A binder for this site on the ribonuclease VapC from Actinomycetes must cover nonpolar side chains while accommodating the charges around them. The surface is largely helical, with leucine, isoleucine and phenylalanine lying among arginines and aspartates, and burying a charge without a partner is costly. The binder here is an antibody Fv.

Target sequence: MIVDTSAVIAILFFEPEADEFFDHLASERAVMSAASYVECSVVTDRATTDRFRRPVNPSDLRAYTRRAVDRIVTDLDILISPVTREQADLARTAHRLYGAGSGSPARLNFGDCFSYALAKDTDQPLLYKGTDFDHTDVRIFRR

Starting antibody: VH: QVQLVQSGAEVKKPGSSVKVSCKASGGTFDDLSISWVRQAPGQGLEWMGGIRIFLLITNYAQKFQGRVTITADESSAYMELSSLRSEDTAVYYCATSEDFALGRPFDYWGQGTLVTVSS VL: DIQMTQSPSTLSASVGDRVTITCRASQNASNRLAWYQQKPGKAPNLLIYKISSLGTGVPSRFSGSGSGTEFTLTISSLQPDDLATYYCQQNRQGVTFGQGTKVEVK

In silico complex, binder last:
Amino acid sequence: MIVDTSAVIAILFFEPEADEFFDHLASERAVMSAASYVECSVVTDRATTDRFRRPVNPSDLRAYTRRAVDRIVTDLDILISPVTREQADLARTAHRLYGAGSGSPARLNFGDCFSYALAKDTDQPLLYKGTDFDHTDVRIFRR
Amino acid sequence: QVQLVQSGAEVKKPGSSVKVSCKASGGTFDDLSISWVRQAPGQGLEWMGGIRIFLLITNYAQKFQGRVTITADESSAYMELSSLRSEDTAVYYCATSEDFALGRPFDYWGQGTLVTVSS
Amino acid sequence: DIQMTQSPSTLSASVGDRVTITCRASQNASNRLAWYQQKPGKAPNLLIYKISSLGTGVPSRFSGSGSGTEFTLTISSLQPDDLATYYCQQNRQGVTFGQGTKVEVK
């Protein structure tokens, strides 16, 4: 299966979907786009900045978020796949059809386009949180 | 290696509150989740709740929701149990796991704190 | 929350015996199953996590097995130092422990 950034973030922050996503990722081979892997750190940096109650220098925050993301990737044996030219072309198409400003209710952001591209390129279902991909033609893991 | 040292034994009257501390040393405190587990005399282990240290996110067992409050500072976690009853007489343990790994067990345990609730 | 039921409640065995303790979950616990040993007057100590992975410094005579809703802790050759109460724990849905199994050495 292909895993989007949103699923990893749900696990990290113990969101309601965390247990379900963890079980799926622990039982099946998972692949994540290298772009989505970078996005995991960007999103986690921002989310912890918003929640952290004590002053933290940016270096300590980034060290924590890197350890957190990498622990999940390692524990669940998530393969990080490089972005190929074919995937970049699919991501450009995804942005045109489903991106913010396209008129589509999907409103895929930059990072979403690479999860879409990897899922389409490999013809594998996508694991994600929320509704963004519901309005695309990507195959959805467990509906 | 992480070491957990708890505050000393307490004797409390029914209706009062108790606050037990758990000081962590070794390792990286911000990478921890601290849980509180109690054991009444001759009984089994009962999870009360926990805190993810870096994020300060708490969760509580439904049985204790509304009576237990878990907090943390830079090196310690605290568990406060209010409206004490004789049934709350127990040894209270703090225990730790890695913050960002679901399904991780309690790797390190404090020595326990006996709380006795009697009139 | 997933409820855990241990059996037996108490077990008496001789040094060298093979000892088996079972734990049943009320619903699928996935691989989020651990075993703890608690000696009298001491804090619990991690034995097994993820069903079958040994904790740090745990003797190889301890092993775990099972899947889904049924799990087993085995002590291949009971030692005097194994006098303790043993608990299973799941953390897939809530955090719950079995009632415990007290192991007595004859």

All structures and changes in binding described here are computed, not measured. Numbering is sequential along each chain. Antibody residues are marked heavy-chain or light-chain, and unmarked residues belong to the target. Each step is compared with the baseline, the best design so far.

The first step is heavy-chain Glu98→Ser, at a CDR-H3 residue that forms a salt bridge with the target's Arg71. With serine in place, predicted binding stays about level, and the baseline stands. Serine scarcely reaches Arg71, so the bridge probably adds little, as is common when water competes for both charges.

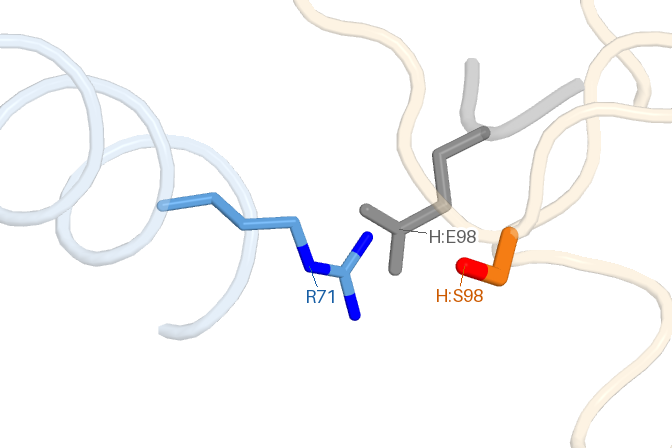
Heavy-chain Glu98→Ser beside Arg71, with the old side chain gray, the new one orange and target residues blue. Dashes in these pictures mark polar contacts in a single prediction; the text goes by what most predictions agree on, which may be fewer bonds.

Next comes heavy-chain Arg104→Gly + light-chain Arg32→Pro. The heavy-chain arginine pairs with Asp75 and lies near the like charge of Arg71; the light-chain arginine rests on Phe22 and pairs with Asp19 and Asp23. The predicted effect is a large reduction in target engagement, and both replacements are dropped. The antibody can no longer be placed reliably. Lost salt bridges or altered loop shapes could be responsible.

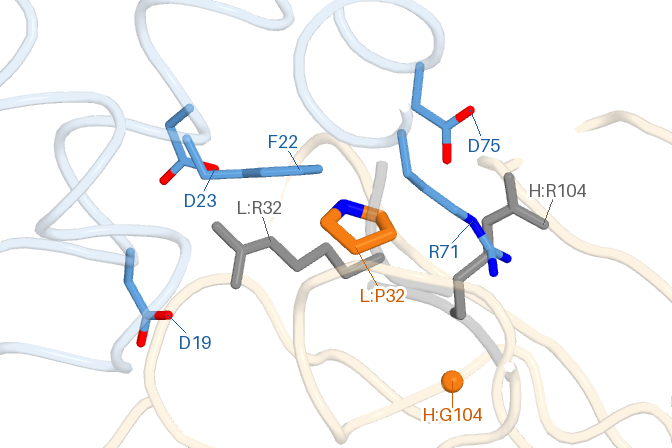
Heavy-chain Arg104→Gly + light-chain Arg32→Pro, with the target's Asp19, Phe22, Asp23, Arg71 and Asp75.

Light-chain Asn31→Tyr enlarges a CDR-L1 residue that only grazes Phe22. It is expected to leave binding much as it is, and is not kept. The ring lies against Ala26 and Ser27, small residues that perhaps offer little surface to bury.

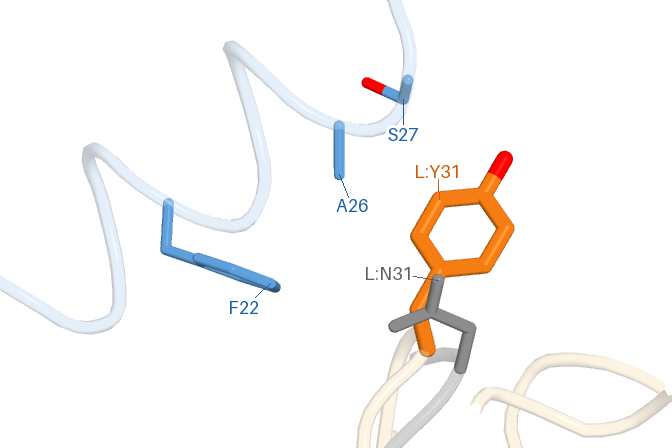
Light-chain Asn31→Tyr, with the target's Phe22, Ala26 and Ser27.

Heavy-chain Asp31→Met + heavy-chain Arg104→Lys changes the salt-bridge partners of Arg67 and Asp75, respectively. Computed binding by this variant trails far behind the baseline, which stands. No dependable arrangement of the complex emerges, so contacts cannot explain the loss, and neither replacement can be blamed alone.

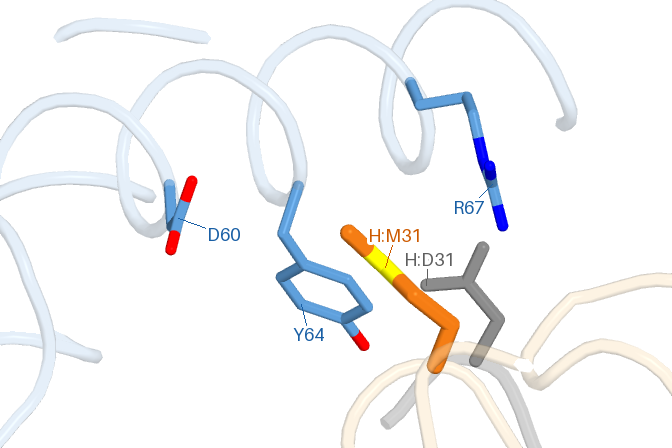
Heavy-chain Asp31→Met, with the target's Asp60, Tyr64 and Arg67.

Heavy-chain Phe54→Met replaces a CDR-H2 ring that sits against Thr48, Phe52, Leu61 and Tyr64. By prediction, the antibody may well bind far more avidly, and this variant becomes the baseline. The antibody shifts on the target, and methionine settles against Arg67 and Ala68. Heavy-chain Asp30 takes over from heavy-chain Asp99 in hydrogen bonding to Tyr64, while heavy-chain Arg52 gains packing against Leu12. A flexible nonpolar side chain probably permits a better overall fit than the rigid ring does.

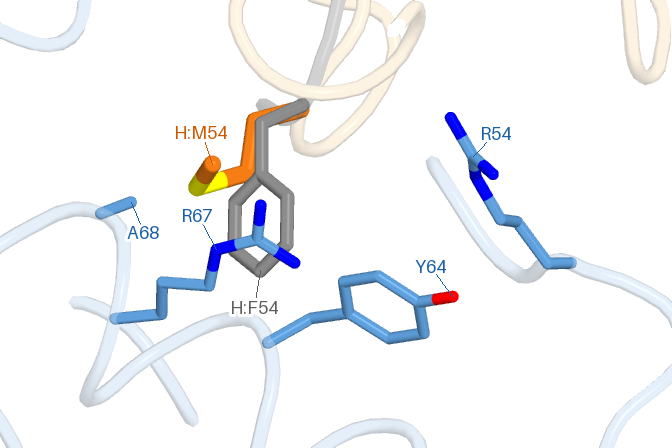
Heavy-chain Phe54→Met, with the old binder laid onto the new pose beside the target's Arg54, Tyr64, Arg67 and Ala68.

Heavy-chain Arg52→Leu alters a residue that hydrogen bonds to the backbone of Ile11 and Leu12 and lies against Leu12 and Phe14. The model estimates that binding is greatly diminished, so arginine stays. Leucine makes only glancing contact with Leu12. Even nonpolar residues present polar backbone groups, and leucine apparently lacks both the reach and the hydrogen-bond donors this spot needs.

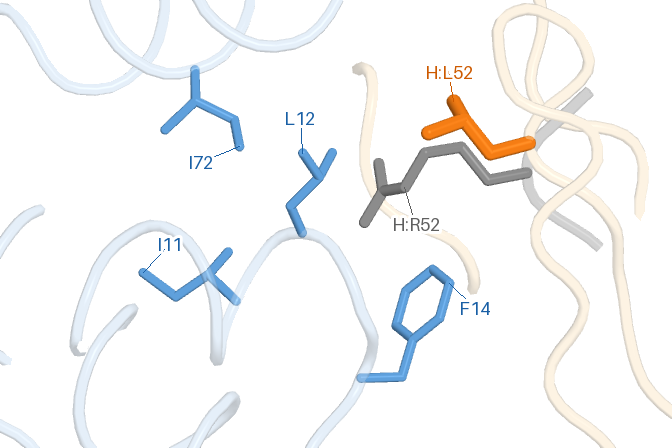
Heavy-chain Arg52→Leu, with the target's Ile11, Leu12, Phe14 and Ile72.

Heavy-chain Ala101→Val enlarges a CDR-H3 residue that touches Phe22. With valine in place, predicted binding rises, and the replacement joins the baseline. Valine retains Phe22 and also reaches Ile72, Asp75 and Leu76. Its branched side chain likely fills a mostly hydrophobic space that alanine leaves open.

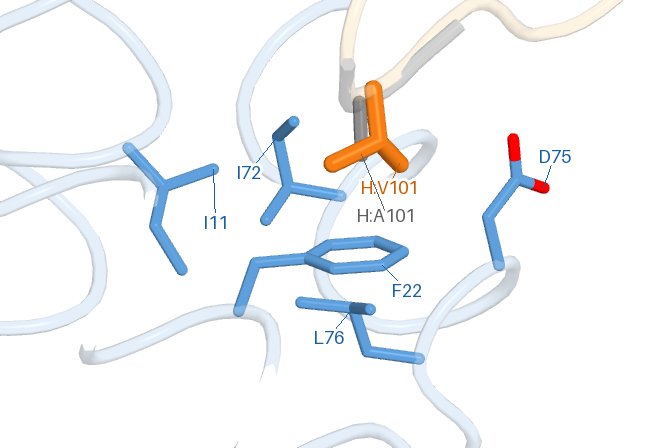
Heavy-chain Ala101→Val, with the target's Ile11, Phe22, Ile72, Asp75 and Leu76.

Heavy-chain Leu56→Asp puts a charge where leucine leans on the target's loop residues Phe52 and Arg53. Modelled engagement is sharply reduced relative to the baseline, and leucine is retained. Aspartate hydrogen bonds to the backbone of Arg53 and Arg54 but gives up Phe52. The antibody moves, and heavy-chain Asp30 and heavy-chain Asp31 lose their respective bridges to Arg67 and Arg71. The new local bonds seem not to repay these losses.

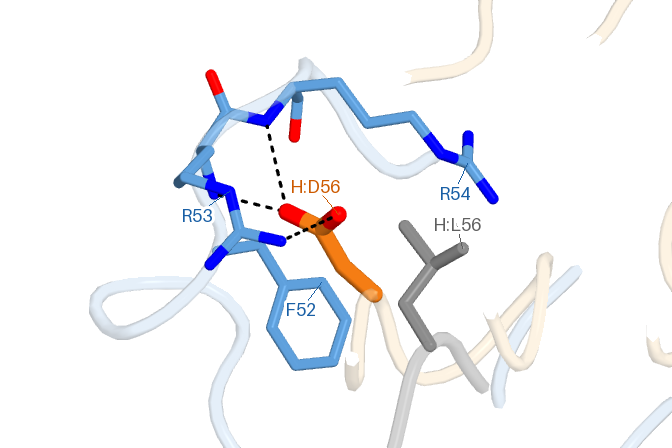
Heavy-chain Leu56→Asp, with the target's Phe52, Arg53 and Arg54.

In heavy-chain Ser33→Arg + heavy-chain Phe100→Trp, the original serine just brushes Phe14, and the phenylalanine rests on Arg71 and Ile72. The pair is expected to weaken binding greatly and is discarded. Arginine now lies against Phe14, and tryptophan extends to Tyr64 and Ala68, but the antibody is displaced, again breaking the CDR-H1 bridges to Arg67 and Arg71. Added bulk at either position may be the cause.

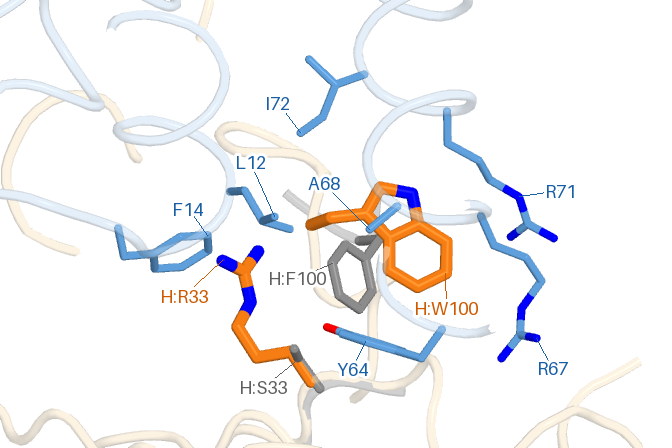
Heavy-chain Ser33→Arg + heavy-chain Phe100→Trp, with the old binder laid onto the new pose near the target's Phe14, Tyr64, Ala68, Arg71 and Ile72.

The following step is heavy-chain Ile57→Val + light-chain Gln93→Arg. Isoleucine contacts Leu12, Phe13 and Phe14, while glutamine hardly meets Asp19. Predicted binding by this variant surpasses that of the baseline, and both replacements are carried forward. Valine keeps both phenylalanines, and heavy-chain Leu55 picks up Leu12 and Thr44. The new arginine lies along Asp19 and pairs with Asp23. Better charge matching, repacking or both could account for the gain.

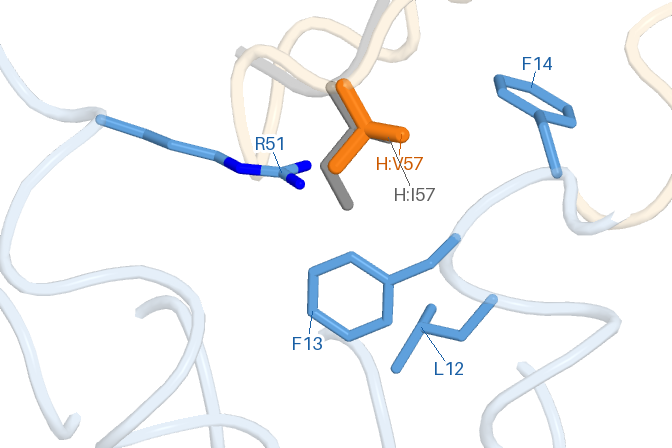
Heavy-chain Ile57→Val, with the target's Leu12, Phe13, Phe14 and Arg51.

Heavy-chain Asp30→Asn neutralizes a residue that pairs with Arg54 and both touches and hydrogen bonds to Tyr64. The modelled antibody may well bind much as before, so the baseline is unchanged. Asparagine loses the salt bridge but preserves the Tyr64 contacts, suggesting that the charge itself is dispensable.

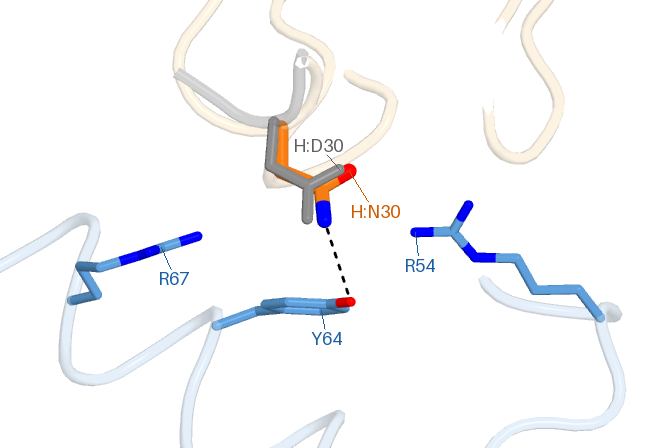
Heavy-chain Asp30→Asn, with the target's Arg54, Tyr64 and Arg67.

Light-chain Arg92→Gly removes a CDR-L3 side chain that pairs with Asp23. The model estimates essentially no change in binding, and the baseline keeps arginine. Glycine only skims Asp19. Light-chain Arg32 and light-chain Arg93 also pair with Asp23, which probably makes the lost bridge redundant.

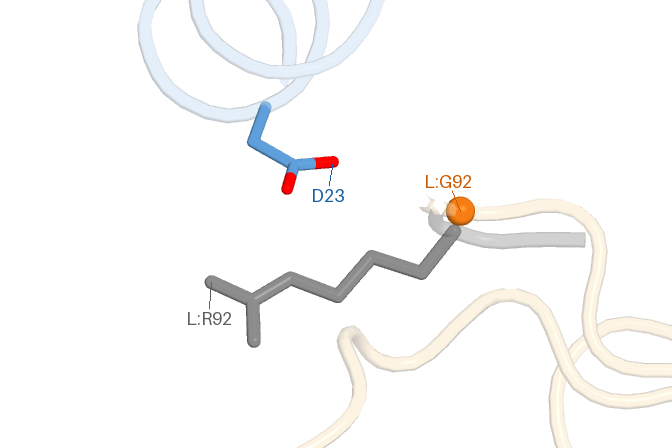
Light-chain Arg92→Gly, with the target's Asp23.

Light-chain Arg32→Asn + light-chain Gly94→Leu changes an arginine that contacts Phe22 and pairs with Asp23, along with a glycine whose backbone hydrogen bonds to Asp19. With both in place, predicted binding falls steeply, and neither is kept. The salt bridge and hydrogen bond disappear, leaving faint contact with Phe22 and Asp19. Either loss could loosen the light chain's hold on this acidic patch.

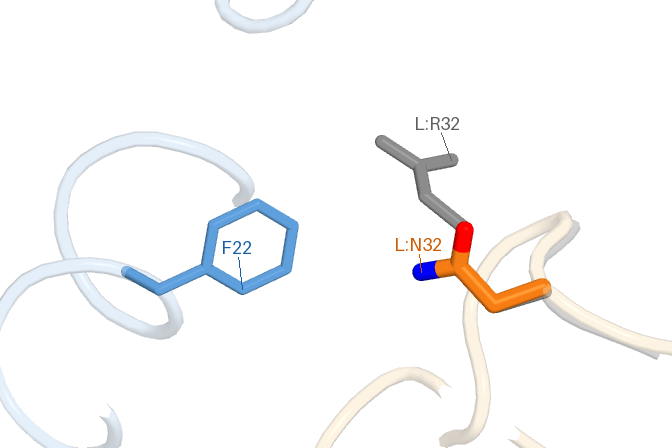
Light-chain Arg32→Asn, with the old binder laid onto the new pose beside the target's Phe22.

Light-chain Arg92→Glu reverses the charge of a partner of Asp23. Computed engagement is strongly reduced, and the baseline stands. Glutamate finds a salt bridge to Arg143 but sits close to the negative Asp23, and light-chain Gly94 loses its bond to Asp19. Since glycine is tolerated at the replaced position, repulsion is a likelier cause than the absence of arginine.

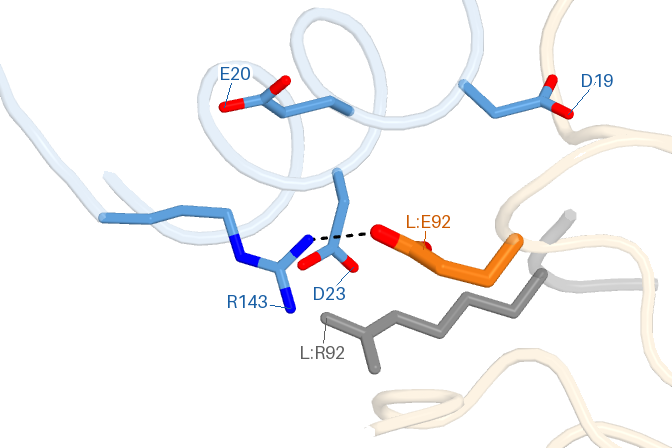
Light-chain Arg92→Glu, with the target's Asp19, Glu20, Asp23 and Arg143.

The best design overall carries heavy-chain Phe54→Met + heavy-chain Ile57→Val + heavy-chain Ala101→Val + light-chain Gln93→Arg. Its interface is modelled with confidence, and it is predicted to bind far better than the starting antibody.

Final antibody: VH: QVQLVQSGAEVKKPGSSVKVSCKASGGTFDDLSISWVRQAPGQGLEWMGGIRIMLLVTNYAQKFQGRVTITADESSAYMELSSLRSEDTAVYYCATSEDFVLGRPFDYWGQGTLVTVSS VL: DIQMTQSPSTLSASVGDRVTITCRASQNASNRLAWYQQKPGKAPNLLIYKISSLGTGVPSRFSGSGSGTEFTLTISSLQPDDLATYYCQQNRRGVTFGQGTKVEVK

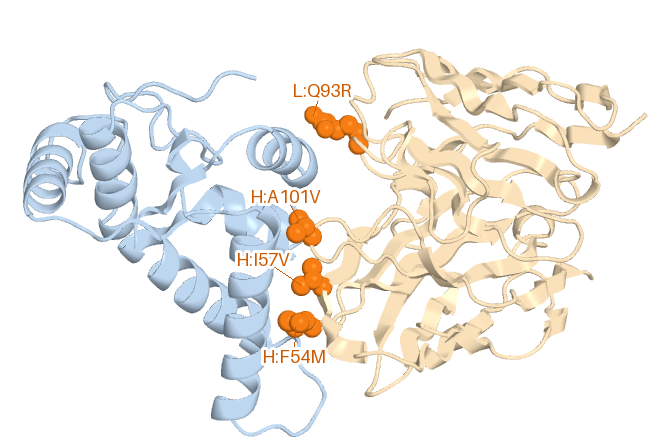
The whole final complex, with the target pale blue, the antibody pale orange and side chains that differ from the start as orange spheres.

For this target, the predictions favor a nonpolar center built from moderately sized side chains: flexible heavy-chain Met54 against Tyr64, Arg67 and Ala68, heavy-chain Leu56 against Phe52, and heavy-chain Val101 among Phe22, Ile72 and Leu76. They also favor a long hydrogen-bond donor, heavy-chain Arg52, for the backbone of Ile11 and Leu12.

Around that center they favor complementary polar groups: heavy-chain Asp31 toward Arg67 and Arg71, light-chain Arg32 and light-chain Arg93 toward Asp23, and the backbone of light-chain Gly94 toward Asp19. Support for these, as for heavy-chain Val57 and heavy-chain Arg104, comes only from paired replacements. The predictions disfavor acidic residues at heavy-chain position 56 or light-chain position 92, and combined extra bulk at heavy-chain positions 33 and 100.